Mutating a minibinder against a Burkholderia DUF4242 protein

The target is a DUF4242 domain-containing protein from Burkholderia, possibly a single domain of it: MNETRAWPSGNGKPVCMLRFDHAECAALTGIPFEKGVDDLDEYFAGVLVDDRVGPMQFMYYLNAPIKGVVVSVDSWVKTAHAVEVVKTRFGLAASDLYWVTSIE

The starting minibinder is: MKIYWANFKKDENGKKFIPTSLKDEDGIDLLKSDIDPELKDYYLFMAKNMLKYDRNKIAKTEKVRVKIKIADDGLISMSMSFLN

All structures here are computer models of the binder with its target, and every binding outcome is predicted from them rather than measured.

Round 1. What do N49F and K52F, both in the binder's first helix, do to the starting design?

Prediction: The mutant underperforms in silico, so the start remains the working design. Originally, binder N49 rests on target W99, while binder K52 forms a salt bridge with target D38, touches L40 and hydrogen-bonds to Y61. Phenylalanine cannot form those polar bonds, but the mutant cannot be placed reliably, so the cause is uncertain.

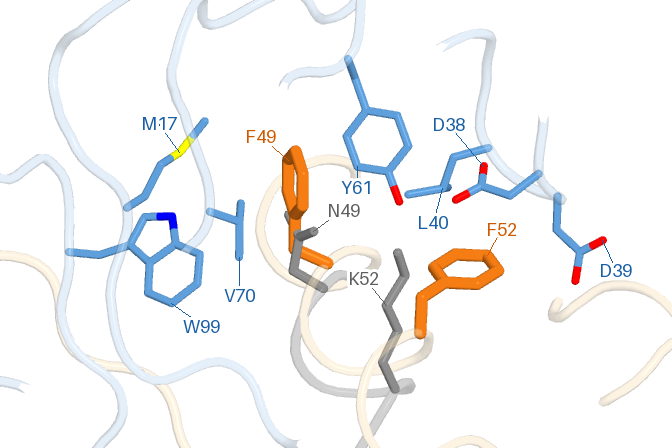
N49F and K52F near target D38, Y61 and W99, with old side chains gray, new ones orange and target residues blue. Only one of the repeated predictions is pictured each time, with dashes for its possible hydrogen bonds; the discussion ignores those that don't recur across predictions.

Round 2. How does the binder respond to Y42F and F45K in the same helix?

Prediction: Predicted binding is essentially unchanged, and neither mutation is kept. Binder position 42 still meets target I66 without its hydroxyl. Binder K45 retains target P65 and I66, probably through its hydrocarbon stem, but gives up Y61 and A64, and binder N49 leaves target W99. A ring at 45 appears dispensable.

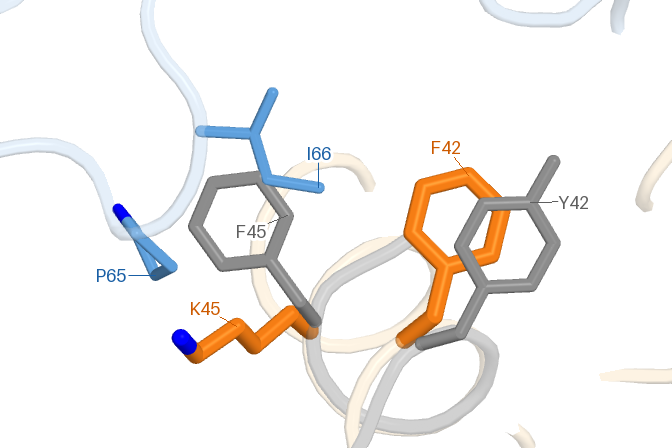
Y42F and F45K beside target P65 and I66, with the old binder overlaid on the new pose.

Round 3. What happens with Y53R and R55Y, farther along the helix?

Prediction: The pair scores about level with the working design and is set aside. Binder R53 lies against target K13 as the tyrosine did, and position 55 only grazes the target around G10 with either side chain. Such similar contacts fit the similar result.

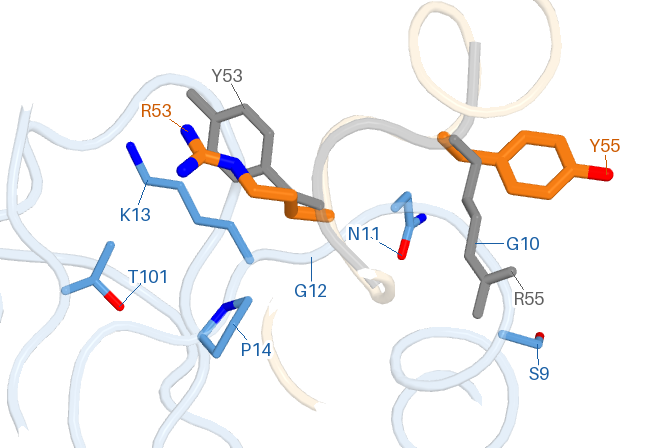
Y53R and R55Y near target G10, N11 and K13.

Round 4. What follows from K52T in the helix and M78S in the binder's fourth strand?

Prediction: Predicted binding is greatly reduced, and both are dropped. In the working design, M78 leans on target W99 while its backbone hydrogen-bonds to target V100 and S102. Serine offers little nonpolar surface, and threonine lacks the reach and charge that link binder K52 to target D38. Either loss could matter, as no dependable model of the complex emerges.

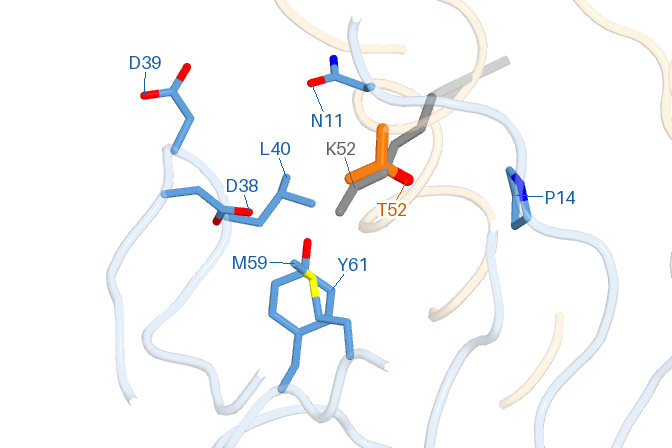
K52T near target D38, L40 and Y61.

Round 5. How do the aromatic helix mutations N49Y and M50F fare?

Prediction: The design performs much as before in silico and is not adopted. Binder position 49 trades target W99 for Y61 and V70. Binder F50 has no stable partner where methionine met target T101, and binder K52 loses its hydrogen bond to target Y61. Gains and losses may cancel.

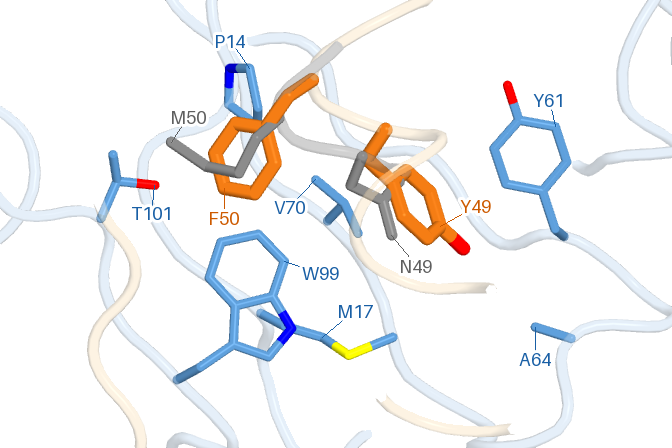
N49Y and M50F among target Y61, V70, W99 and T101.

Round 6. What is the effect of D41I and M46G in the binder's helix?

Prediction: This version scores far below the working design and is discarded. Before mutation, binder D41 touches target P65, and binder M46 spans target I66 and W99. Glycine removes that side chain and tends to destabilize helices. This is a plausible cause, but the mutant's placement is uncertain and D41I may contribute.

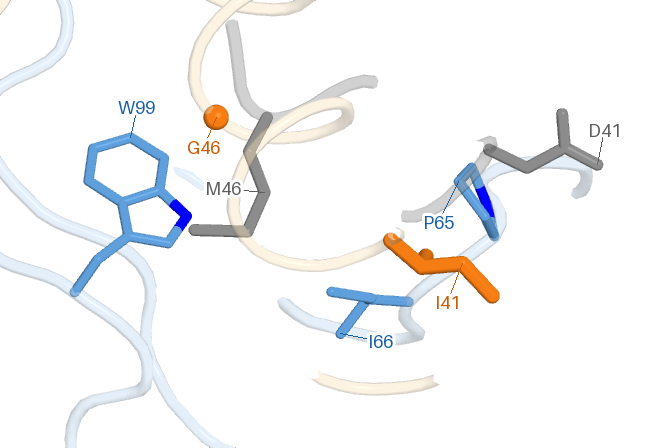
D41I and M46G beside target P65, I66 and W99.

Round 7. What do I76M and M78S do together in the fourth strand?

Prediction: They reduce predicted binding and are not kept. Binder I76 and M78 both press against target W99 and pair their backbones with the target strand at V100. Their side chains may help hold that pairing in place, although there is no trustworthy pose of the mutant to confirm it.

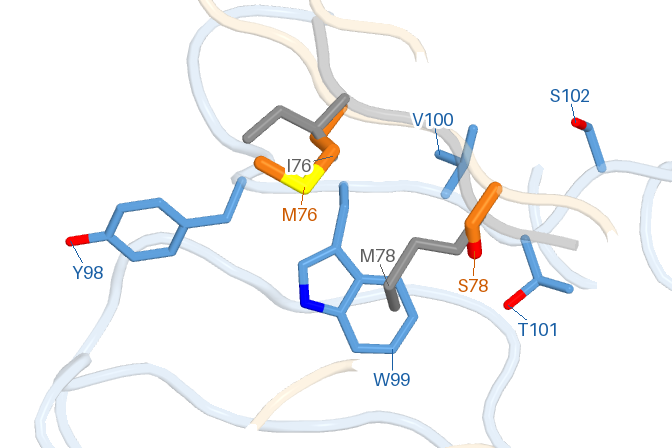
I76M and M78S along target W99, V100 and S102.

Round 8. How do the helix mutations N49W and K52N compare with the working design?

Prediction: Predicted binding is about the same, so the working design stands. The large ring of binder W49 keeps target W99 and adds M59, Y61 and V70. Elsewhere, binder Y53 gains target T79 and T101, and binder K67 forms a salt bridge with target E104. These gains may offset binder N52 giving up target D38, L40 and Y61.

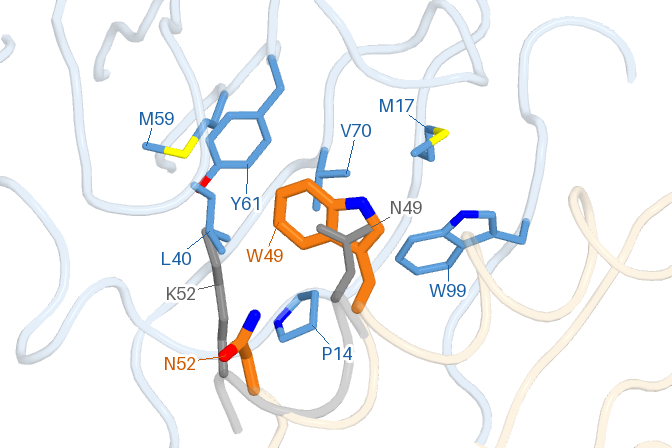
N49W and K52N among target L40, M59, Y61, V70 and W99.

Round 9. What happens when the same positions receive N49D and K52Y?

Prediction: Predicted binding is greatly improved, and this becomes the working design. Where asparagine simply rested on target W99, binder D49 hydrogen-bonds to it and to the backbone of target I66, while touching M17 and P65. Binder Y52 exchanges the salt bridge to target D38 for a hydrogen bond to target D41, and its ring settles among L40, Y61, N63, A64 and P65.

The binder also shifts. Its M50 reaches target W99 and its Y53 gains target M59 and the Y61 backbone, while its Y42, F45 and M46 lose target I66, A64 and W99, respectively. A compact hydrogen-bond acceptor and a hydroxyl-bearing ring seem to suit these partly polar loops, though neither mutation can be credited alone.

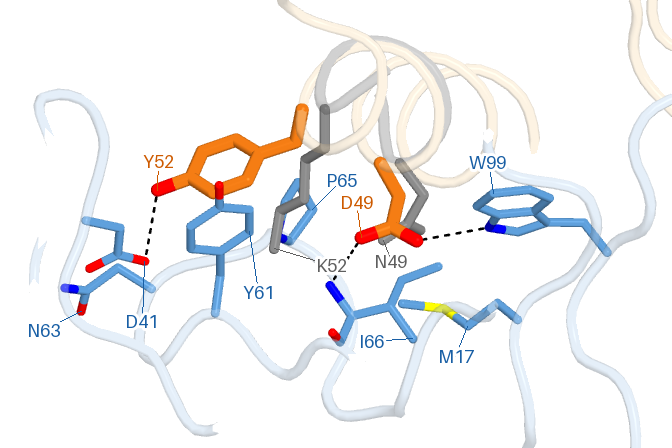
N49D and K52Y near target D41, Y61, I66 and W99, with the old binder overlaid on the new pose.

Round 10. What comes of Y53W and N56Q in the helix?

Prediction: The pair underperforms the working design in silico and is dropped. Binder W53 still covers target M17, M59, Y61 and V70, but lacks tyrosine's hydrogen bond to the Y61 backbone. Binder Q56 loses asparagine's bond to the backbone of target G10. Binder D49, M50 and Y52 also shed contacts, suggesting that the helix sits less snugly.

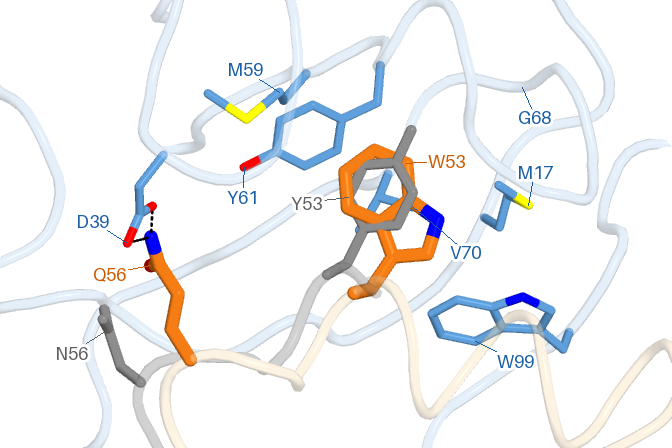
Y53W and N56Q near target M17, D39, M59 and Y61.

Round 11. How does the helix fare with the lysines of F45K and N56K?

Prediction: The mutant scores above the working design and replaces it. Binder K45 touches target P65 and I66 just as phenylalanine did, while binder K56 loses the hydrogen bond to target G10 and only brushes N11. These contacts do not explain the gain. Added positive charge might complement the acidic target loop carrying D38, D39 and D41.

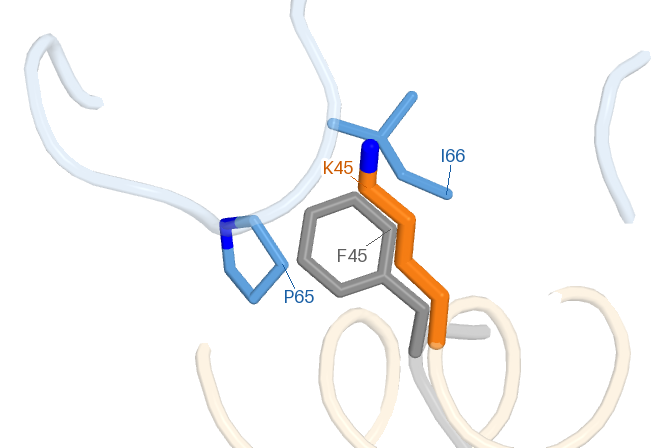
F45K beside target P65 and I66.

Round 12. What do the helix mutations M46A and D49Y bring?

Prediction: Predicted binding is sharply reduced, and the working design stays. Alanine is probably too short to replace binder M46 against target I66 and Y98. Tyrosine puts a bulky ring where binder D49 hydrogen-bonds to target I66 and W99. Both explanations are tentative because the mutant has no well-defined position on the target.

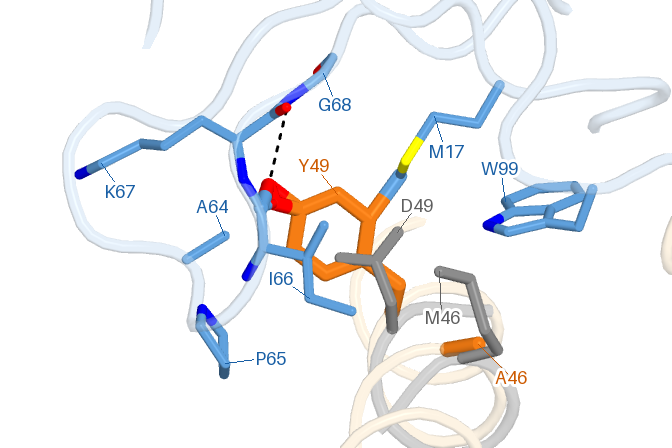
M46A and D49Y near target M17, P65, I66 and W99.

Round 13. What if the helix methionines change through M46I and M50S?

Prediction: The result scores far below the working design and is rejected. Binder I46 keeps target I66 and swaps Y98 for W99, while binder S50 keeps target W99 but loses T101. Nearby, the hydrogen bonds from binder D49 to target I66 and from binder Y52 to target D41 disappear. One or both methionines may help position these polar neighbors.

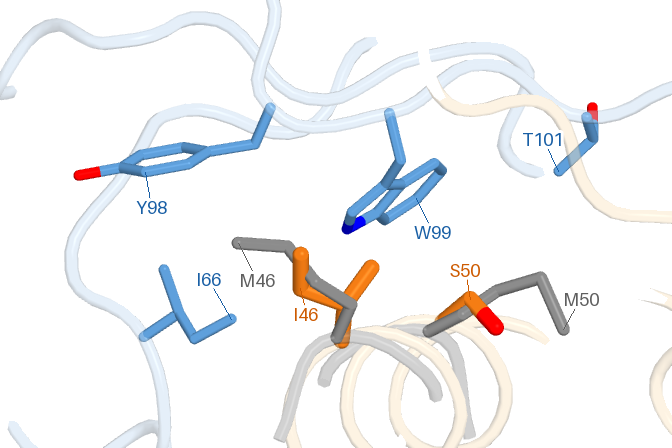
M46I and M50S against target I66, Y98, W99 and T101.

Round 14. How do D49N in the helix and I76V in the fourth strand perform?

Prediction: They underperform in silico, and neither is retained. Binder N49 preserves aspartate's hydrogen bonds but loses its charge and its close fit against target P65 and I66. The smaller binder V76 still meets target W99 and V100, yet neighboring L75 leaves target L97 and V100. Lost charge, looser packing or both could be responsible.

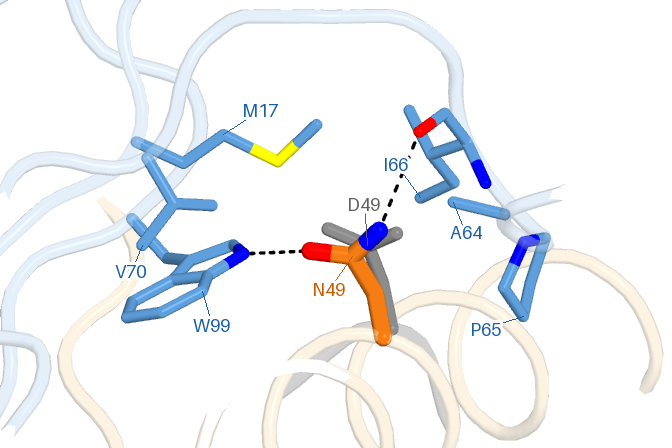
D49N near target M17, P65, I66 and W99.

Round 15. What is the outcome of M78F and S79N in the fourth strand?

Prediction: A large reduction in predicted binding rules the pair out. Binder F78 maintains methionine's contact with target W99 and the backbone pairing with V100 and S102. Binder N79 touches target S102 and E104 but lacks serine's hydrogen bond to E104, and binder Y52 loses target N63. These modest changes do not readily explain so large a drop.

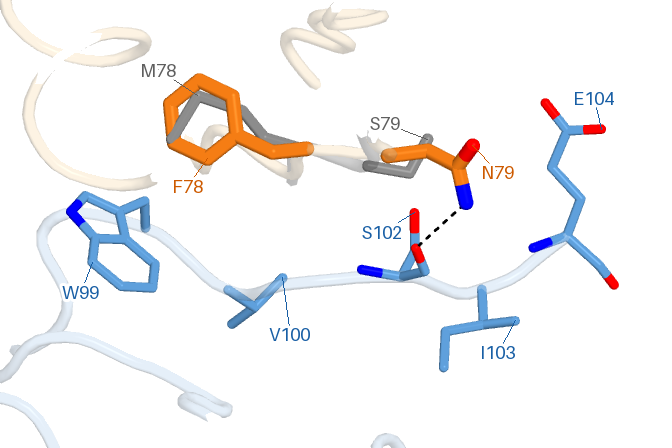
M78F and S79N along target W99, V100, S102 and E104.

Round 16. Where do Y53H in the helix and I76Y in the fourth strand leave the design?

Prediction: It outperforms the working design in silico, and both mutations are carried forward. Binder H53 keeps target Y61 and V70 but gives up M17, M59, A64 and the bond to the Y61 backbone. Binder Y76, like isoleucine, meets target W99 and pairs with V100, while binder M78 gains a backbone hydrogen bond to target S102. An aromatic neighbor for W99 may seat the strand better, but the mutations are not tested separately.

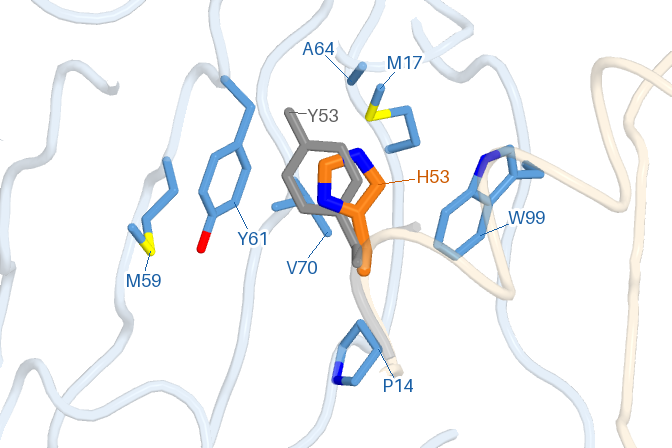
Y53H among target M17, M59, Y61 and V70.

Round 17. What do the phenylalanines of D49F and Y52F do in the helix?

Prediction: They greatly reduce predicted binding and are discarded. No convincing arrangement of the complex is found. Phenylalanine cannot reproduce the hydrogen bonds from binder D49 to target I66 and W99, or from binder Y52 to target D41. Losing these bonds, along with adding bulk at 49, is a likely explanation.

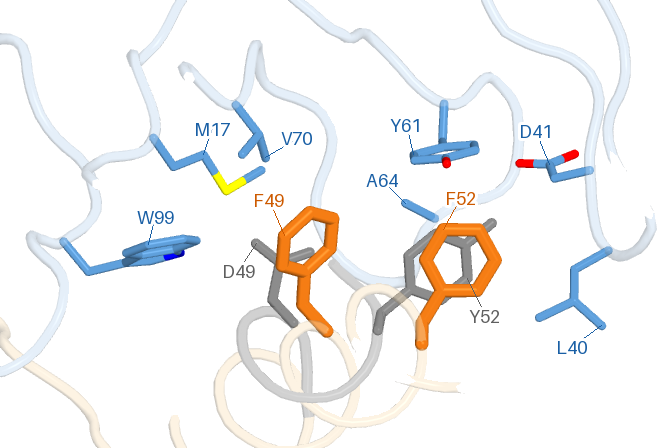
D49F and Y52F near target L40, D41, Y61 and W99.

Round 18. How does the design respond to D49A in the helix and S79K in the fourth strand?

Prediction: It scores below the working design, which stays in place. Binder A49 touches target M17 and I66 but cannot make aspartate's hydrogen bonds. Binder K79 lies against target S102 and E104, which serine only skims in the working design, while binder M78 loses a backbone hydrogen bond to S102. The added packing apparently fails to make up for the missing bonds.

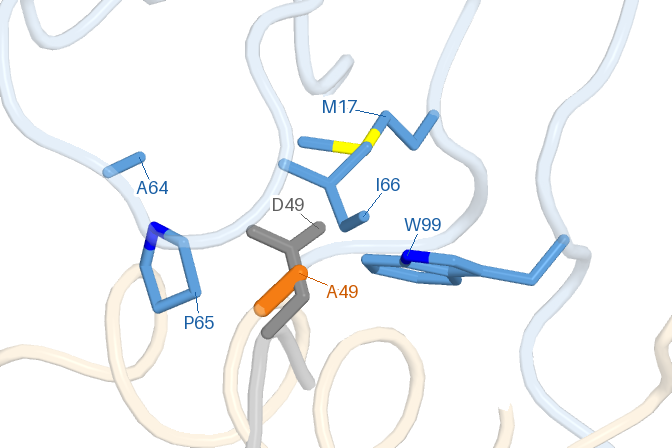
D49A near target M17, I66 and W99.

The best design overall carries F45K, N49D, K52Y, Y53H, N56K and I76Y, from rounds 9, 11 and 16. Its predicted binding is greatly improved over the start, and its interface is modelled with confidence.

Its sequence is: MKIYWANFKKDENGKKFIPTSLKDEDGIDLLKSDIDPELKDYYLKMAKDMLYHDRKKIAKTEKVRVKIKIADDGLYSMSMSFLN

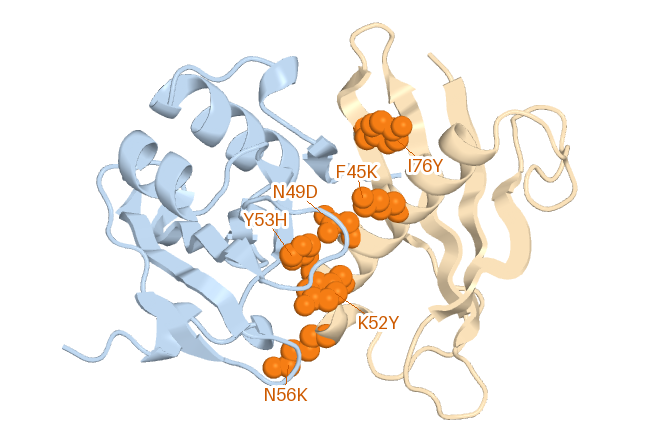
The whole final complex, with the target pale blue, the binder pale orange and side chains that differ from the start as orange spheres.

For this target, the predictions favor a helix lying against the target loop from N63 to I66 and a strand pairing with target V100 and S102, with both contacting target W99. On the helix, they favor aspartate at binder position 49, hydrogen-bonded to target W99 and the I66 backbone, together with tyrosine at 52, which fits among target L40, Y61 and P65 and bonds to D41. Methionines at binder 46 and 50 supply flexible nonpolar packing around target W99. Lysines at binder 45 and 56 are favored as a pair, and binder R55 ends up forming salt bridges with target D38 and D39.

On the strand, the predictions favor binder L75 against target A94, L97 and V100, and binder Y76 and M78 against target W99, with Y76 accompanied by H53 in the helix. They argue against replacing binder D49 once Y52 is present, and against replacing binder M46 or M78. Every such variant has reduced predicted binding, although each also carries a second mutation that may share the responsibility.